Tuning a nanobody against a Nudix hydrolase domain protein

The target is a Nudix hydrolase domain-containing protein from Cystobacterineae, and the sequence shown may be just one domain of it. The binding site spans strands, loops and nearby helices, with a mix of hydrophobic and charged side chains. All structures and binding changes here are computed, not measured in the lab.

Target sequence: MKRWVDALARTGYRGAYTLARLYWLVRHPRTEGVFVGVWHAGRVLLLQNSYKHQLSMPGGGMDGGESPEQAGARELHEEVGLRVEASTLRPVFETVGTSENKDDHVRFLELDVDHEPTLTIDDREVTWAAFIDLDTALRLPVSPLVRAYLEHARSRR

Starting nanobody: EVQLQASGGGFVQPGGSLRLSCAASGSIRSINIVGWFRQAPGKEREFVSAILIRRGDSSYYADSVKGRFTISRDNSKNTVYLQMNSLRAEDTATYYCAPVEQASRPDNDDYWGQGTQVTVSS

Co-folded model of the target and the binder:
């Protein structure tokens, strides 16, 4: 194991991150993100990323030229191995917030499945994923954005 | 497959305390989230508390038990605990522990085991 190479990479990452935060402070850029609520029998798909403390849902940033539905379908495949048509994802909720000196525009899509799908995770970026009933999910350490979505879903489902 | 077994129930007066144990048959670190659930006669099984094993033992509670119950674990004994204080008659139930994802499955009664009975009576 090359520990000094890892230390240099971490230092470089911190430096790049600091410069990005200074840029964001001056420019205040907008970022676009998507999350997908996948539902089966009153349970929602949650996941754990290796680099976060809080639980989340499938999702991520939008690539250039993607619709939110295309990004959601791509993230479902990349993170949990689900293959779905973008047209089956329904937009249901969105929010705008500020984090790290940037504006975040996050859209939530929904998918209801008739059968619990088989999940495939890479155990590197996503280390755990499971369907969790809504009441329990609201009592778990989910991210603030996911919590807002789950509260919204509770009022509708 | 890691199995979880609840124990430590009993009879107690209102205001009393009990400590339940949830012992794992294998490494509890293979489970991300351990939950406590309870079921009173004629009622549905309900969430009591959970602990997130892999992320600093973060703990969570149902509103009805918050401030009275404490969930914790001991890595050296491969066991999760539920300390129940200020017990009330409505806490009377059979208590179960399970991985949260298995508890969320509607047809998974084989994973619940026998549980442990807690009876709060004057």
């Amino acid at each position: 194991m090359k520990r000094w190479v890892d230390a240099l990479a971490r230092t470089g990452y911190r430096g790049a991150y600091t410069l990005a935060r200074l840029y964001w402070l001056v420019r205040h850029p907008r970022t676009e993100g998507v999350f997908v609520g996948v539902w089966h029998a009153g349970r929602v798909l949650l996941l754990q990323n290796s680099y976060k403390h809080q639980l989340s849902m499938p999702g991520g940033g939008m690539d250039g030229g993607e619709s939110p539905e295309q990004a959601g379908a791509r993230e479902l495949h990349e993170e949990v191995g689900l293959r779905v048509e973008a047209s089956t994802l329904r937009p249901v909720f969105e929010t705008v917030g500020t984090s790290e000196n940037k504006d975040d525009h996050v859209r939530f899509l929904e998918l209801d499945v008739d059968h619990e799908p088989t999940l495939t995770i890479d155990d590197r970026e996503v280390t755990w994923a499971a369907f969790i009933d809504l009441d329990t999910a609201l009592r778990l350490p989910v991210s603030p954005l996911v919590r807002a979505y789950l509260e919204h879903a509770r009022s509708r489902r | 497959e890691v199995q979880l077994q609840a124990s430590g129930g009993g009879f107690v007066q209102p205001g009393g305390s009990l400590r339940l144990s949830c012992a794992a048959s294998g490494s509890i670190r293979s489970i991300n989230i351990v939950g406590w659930f309870r079921q009173a006669p004629g009622k549905e099984r309900e969430f009591v508390s959970a602990i997130l094993i892999r992320r600093g033992d973060s703990s969570y509670y149902a509103d009805s038990v918050k401030g009275r119950f404490t969930i914790s674990r001991d890595n050296s004994k491969n066991t999760v605990y539920l300390q129940m204080n200020s017990l009330r008659a409505e806490d009377t139930a059979t208590y179960y522990c399970a991985p949260v994802e298995q508890a969320s499955r509607p047809d998974n009664d084989d994973y619940w085991g026998q549980g442990t009975q807690v009876t709060v009576s004057s």

Residues are numbered sequentially along each chain, not by an antibody scheme. Every mutation is in the nanobody, and each candidate is built on the best design so far and compared with it.

We begin with E101L in CDR3, where the glutamate rests against the target's A130. Given E101L, the model would expect greatly diminished binding, so we keep the starting design. The candidate has no reliable pose from which to read contacts. Leucine might seem a natural partner for alanine, but the spot may need a polar or acidic side chain.

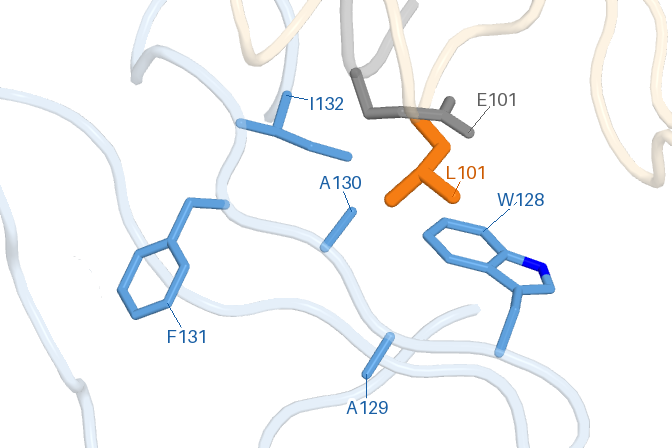
E101L beside target residues W128 to I132, with the old side chain gray, the new one orange and the target's residues blue. The close-ups each come from a single predicted structure, whose polar contacts are dashed; the text follows the consensus of the predictions, so the two can differ.

A103Y enlarges a CDR3 alanine that has no consistent contact with the target. The variant's predicted grip is tighter than before, and it becomes the best design so far. The tyrosine only grazes the target's D133 and T136. It may cover a little more surface or steady the loop, but such light contact does not fully explain the gain.

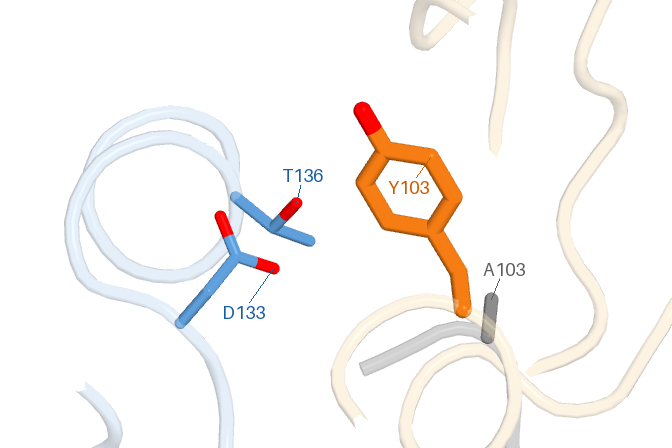
A103Y with the target's D133 and T136.

R54Y+R55W replaces two CDR2 arginines with aromatics. R54 hydrogen-bonds to the backbone of the target's T127, while R55 lies against the target's Q48 and hydrogen-bonds to the backbone of its S50 and K52. The pair is likely an improvement, and both mutations are carried forward. W55 settles against the target's Y51, K52 and H53, Y54 finds no lasting partner, and the nanobody's P106 loses contact with the target's R43. A broad ring plausibly suits that loop better than a positive charge, though this candidate cannot separate the two mutations.

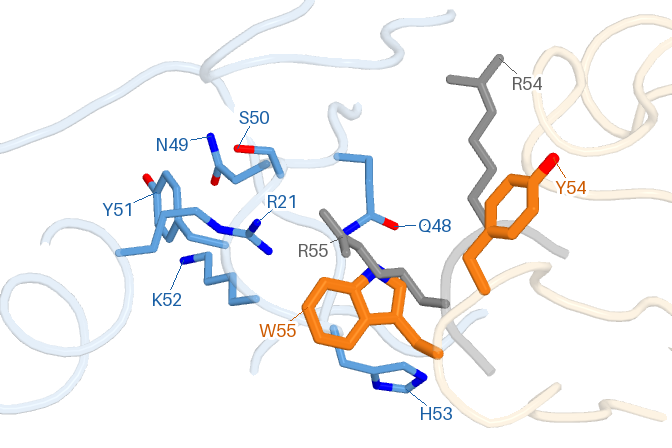
R54Y+R55W with target residues R21 and Q48 to H53.

V100Q puts an amide in place of a CDR3 valine that brushes the target's I132 and T136. Given V100Q, the model would expect much weaker binding, and valine stays. No dependable pose emerges. The valine's slight contacts hardly account for this, so its compact, nonpolar shape may matter for supporting the loop.

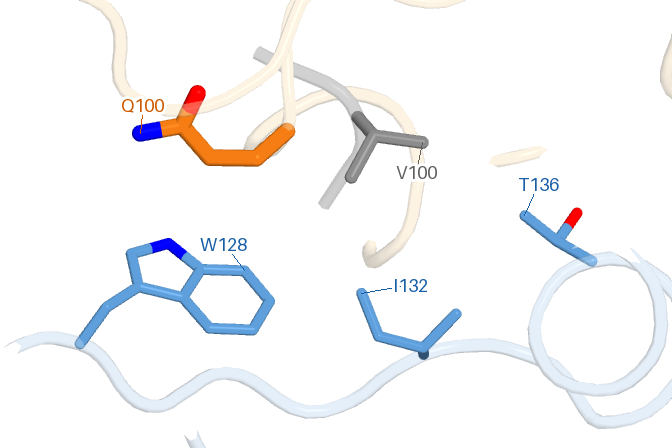
V100Q with the target's W128, I132 and T136.

I33T+S104A changes two loops. In CDR1, I33 nestles against the target's W128 and L140. In CDR3, S104 touches the target's R43, I132 and D133, hydrogen-bonding to both the backbone and side chain of D133. This variant's predicted grip is far looser than before, so neither mutation is kept. The model cannot place it with confidence. Threonine offers less hydrophobic surface and alanine lacks the hydroxyl, and either or both could be responsible.

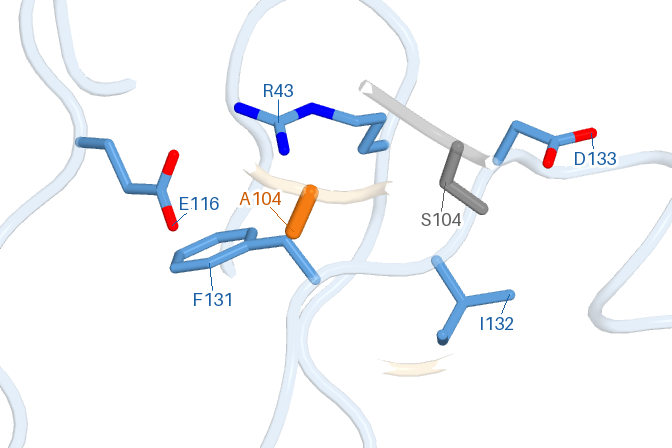
S104A, laid onto the earlier design's pose, near the target's R43, I132 and D133.

S104K swaps that same serine, with its hydrogen bonds to the target's D133, for a long, positive side chain. It is likely a large improvement and joins the best design so far. K104 lies along D133 and forms a salt bridge with it, and this charge pairing probably drives the gain. The neighboring fit also changes: the nanobody's F47, R105 and P106 pick up contacts with the target's T136, R43 and H40, respectively.

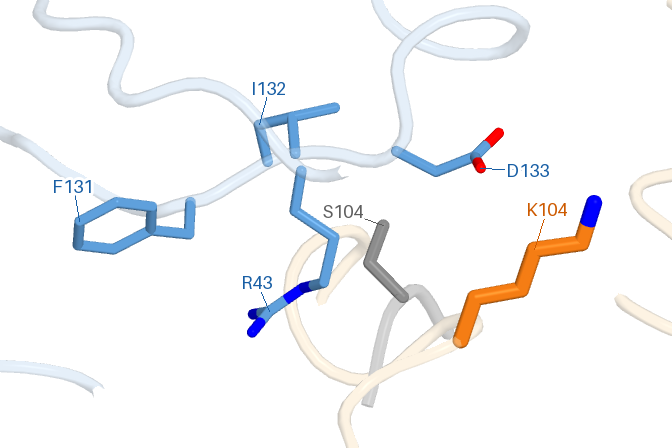
S104K with the target's R43, F131, I132 and D133.

D57G removes a CDR2 aspartate that has no regular partner on the target. Given D57G, the model would expect essentially unaltered binding, and the mutation is set aside. Glycine makes no steady contact either. The nanobody's N32 gains a hydrogen bond to the target's Q48, while its I31 loses a backbone hydrogen bond to the target's W128. Its Y54, which in the best design so far does reach the target's R14 and Q48, lets go of both. These shifts may cancel or simply matter little.

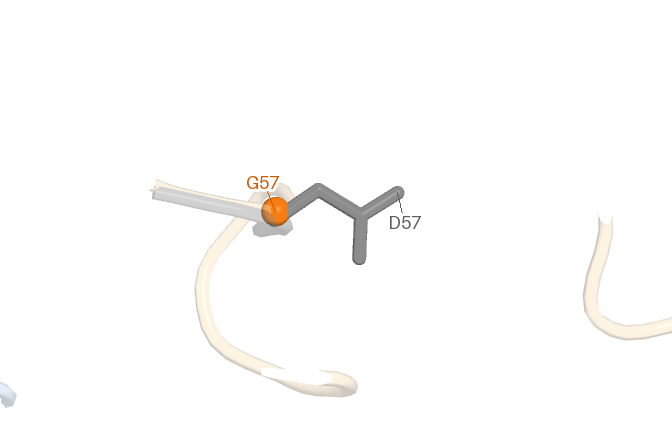
D57G, with no target residue close enough to be drawn.

R105F changes a CDR3 arginine that forms a salt bridge with the target's E116 but also presses against the like-charged R43 there. The variant's grip is predicted to be much looser than before, and arginine is retained. There is no trustworthy pose to inspect. Phenylalanine removes the repulsion and the salt bridge together, and the salt bridge appears to be worth more.

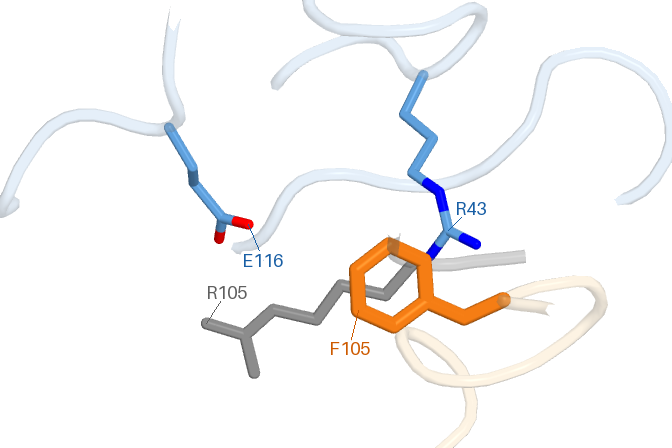
R105F with the target's R43 and E116.

Y54F takes the hydroxyl from a CDR2 tyrosine that hydrogen-bonds to the target's R14 and touches its Q48, S50 and T127. The mutation is likely a wash, so tyrosine remains. Phenylalanine holds none of these contacts consistently, which suggests that they contribute little. A hydrogen bond on an exposed surface often gains little over bonding to water.

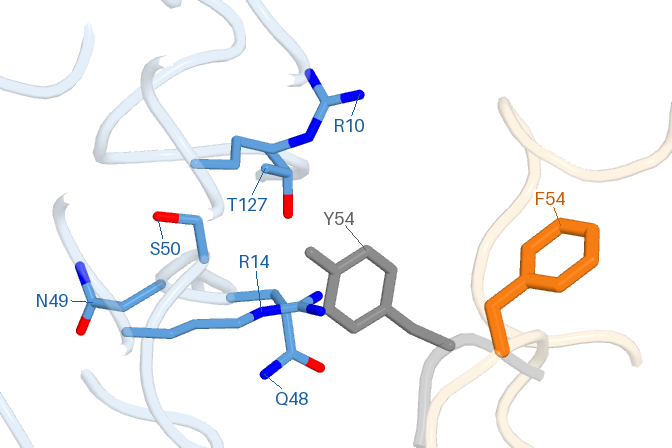
Y54F with target residues including R14, Q48, S50 and T127.

I31M alters a CDR1 residue whose backbone hydrogen-bonds to the target's W128. Given I31M, the model would expect about the same binding, and we leave it out. Methionine keeps the bond, as one might expect of a contact that does not use the side chain.

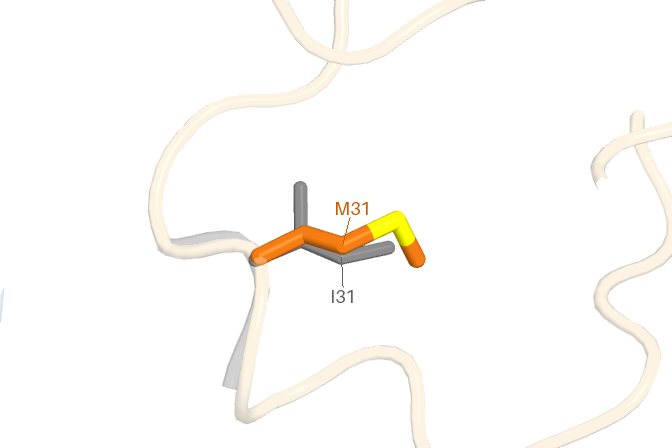
I31M, with no target residue near enough to appear.

S58G removes a CDR2 hydroxyl from a residue that hydrogen-bonds to the target's H53. The variant's modelled grip is no tighter or looser than before, and serine stays. That bond disappears, as do the nanobody's I31 bond to the target's W128 and its Y54 contacts with the target's Q48 and S50. All of these seem dispensable.

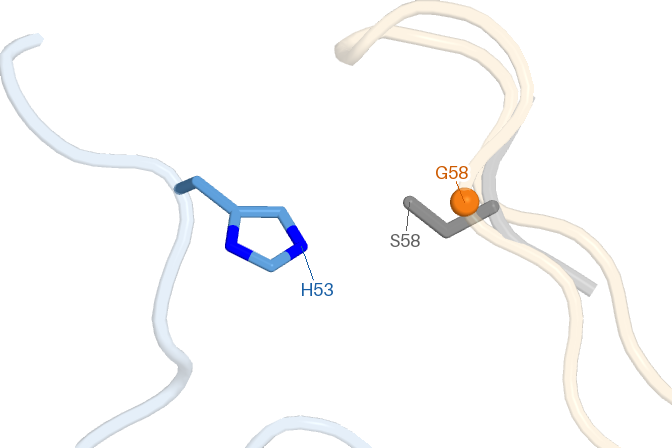
S58G with the target's H53.

W55R restores the original arginine in CDR2. The tryptophan it replaces lies against the target's R14, Y51, K52 and H53 and hydrogen-bonds to the K52 backbone. The reversal is likely a major setback and is not adopted. The pose shifts, leaving the arginine touching H53 and close to the positive R14, while the nanobody's I31, Y54 and S58 each lose a contact. Lost ring packing and charge repulsion are both plausible causes. Because position 55 changes alone here, the result points to tryptophan as a real contributor to the earlier double mutation.

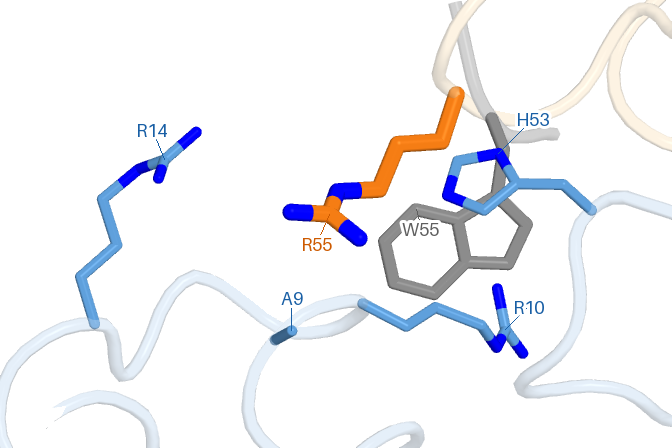
W55R, with the old binder laid onto the new pose, near the target's R10, R14 and H53.

R105L+P106Y changes adjacent CDR3 residues. R105 touches the target's R43 and pairs with its E116, and P106 sits against the target's H40, A41 and R43. Given both mutations, the model would expect sharply diminished binding, and neither is kept. Leucine still touches R43 but cannot form the salt bridge, and the new tyrosine makes no stable contact. A new bond from the nanobody's Y103 backbone to R43 does not compensate. The result fits a need for the E116 pairing, although losing proline's packing and rigidity could also contribute.

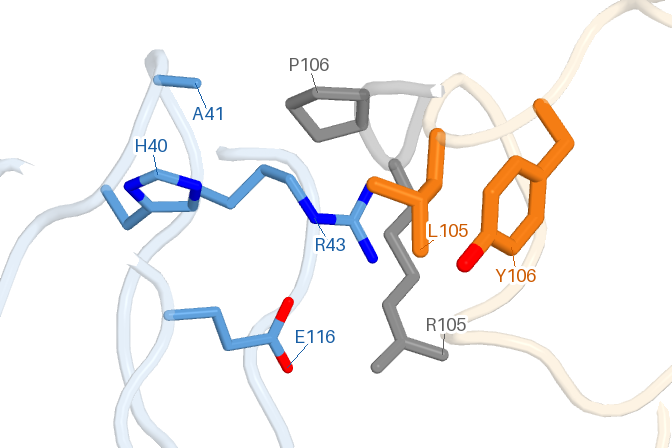
R105L+P106Y with the target's H40, A41, R43 and E116.

N32Q lengthens a CDR1 side chain that leans on the target's W128. The variant's predicted grip is about the same as before, so asparagine stays. Glutamine keeps W128 and also reaches the target's Q48, packing against it and forming a hydrogen bond. Meanwhile the nanobody's Y54 leaves the target's T127, and its W55 and S58 lose hydrogen bonds to the target's K52 and H53. The gains in one loop may be offset in the other.

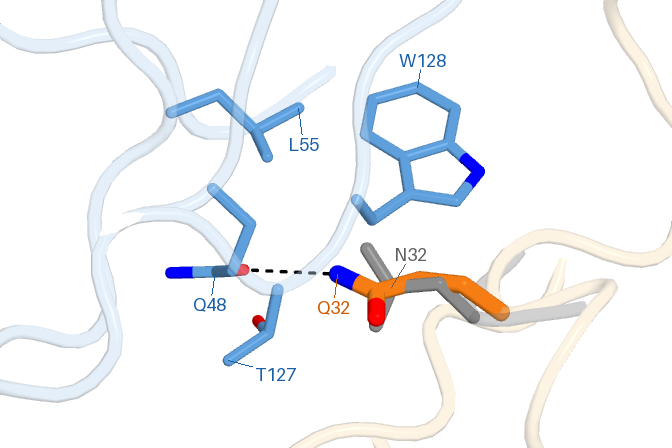
N32Q with the target's Q48, L55, T127 and W128.

I33L reshapes the CDR1 side chain that meets the target's W128 and L140. It is likely a wash and is not carried forward. Leucine keeps both contacts, and the nanobody's V100 now packs against the target's I132. The patch appears to accept either hydrophobic side chain of this size.

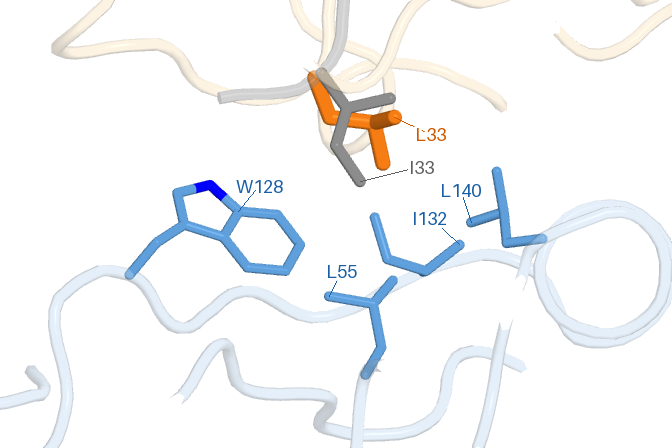
I33L with the target's L55, W128, I132 and L140.

I33G+Y103I removes the side chain facing the target's W128 and L140 and replaces the CDR3 tyrosine that skims its R43, D133 and T136. Given this pair, the model would expect greatly reduced binding, and both are dropped. No convincing pose is found. Leaving the hydrophobic patch bare is a plausible cause, but tyrosine at 103 helped earlier, so the loss cannot be assigned to either mutation.

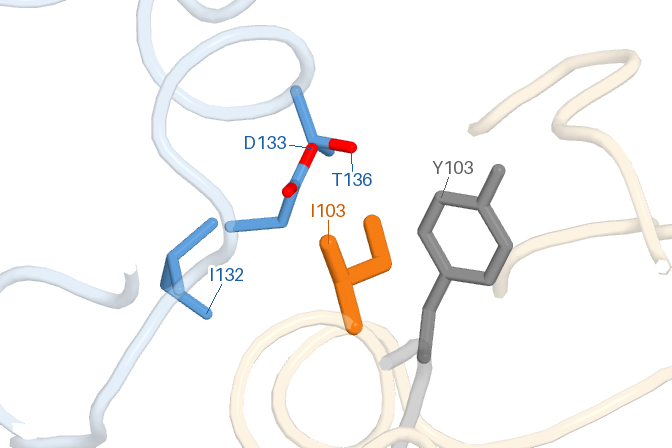
Y103I, laid onto the earlier design's pose, with the target's I132, D133 and T136.

L52T puts a smaller, more polar residue where a CDR2 leucine touches the target's P141. The variant's computed grip is neither tighter nor looser than before, and leucine is kept. Threonine still reaches P141, so this contact seems undemanding.

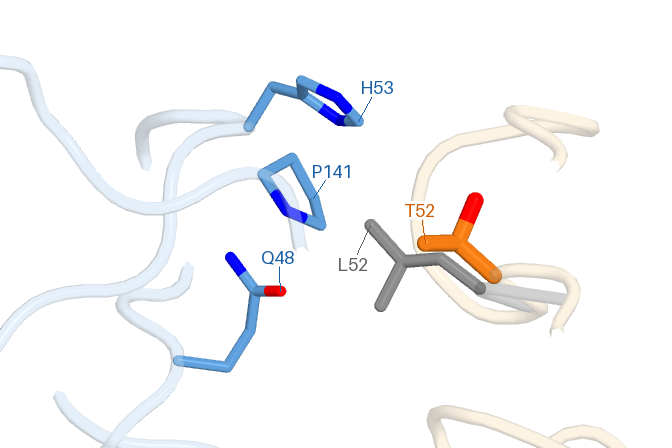
L52T with the target's Q48, H53 and P141.

The best design overall carries R54Y+R55W+A103Y+S104K. It is predicted to bind far better than the starting nanobody, and its interface is modelled with confidence.

Final nanobody: EVQLQASGGGFVQPGGSLRLSCAASGSIRSINIVGWFRQAPGKEREFVSAILIYWGDSSYYADSVKGRFTISRDNSKNTVYLQMNSLRAEDTATYYCAPVEQYKRPDNDDYWGQGTQVTVSS

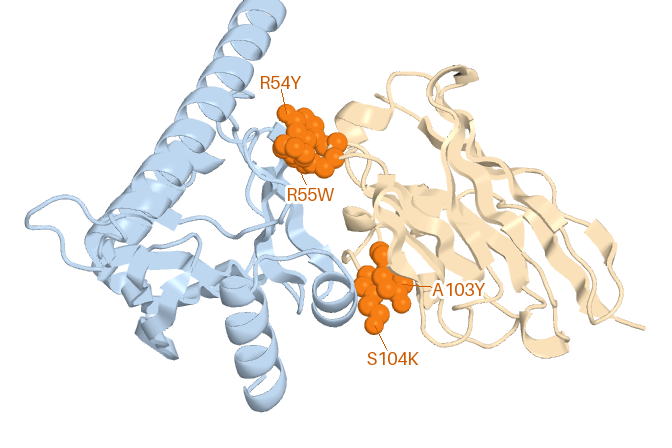
The whole final complex, with the target pale blue, the nanobody pale orange and the side chains that differ from the start as orange spheres.

Against this target, the predictions favor two positive charges in CDR3: lysine at 104 for the target's D133 and arginine at 105 for its E116. In CDR2 they favor tryptophan at 55, spread across the target's R14 and Y51 to H53. In CDR1, either isoleucine or leucine at 33 suits the target's W128 and L140. Tyrosine at 103 helps despite little contact, and V100, E101 and, less certainly, P106 are worth preserving. The framework's F47 and Y60, never varied here, complete the interface around the target's R139.

The predictions argue against arginine at 55, glutamine at 100, leucine at 101 and giving up the salt bridge at 105. Shrinking position 33 also looks risky, though it is only tried alongside other mutations. Positions 31, 32, 52, 54, 57 and 58 each tolerate the single substitution tried, with no predicted gain, so they seem to be where a binder has the most freedom.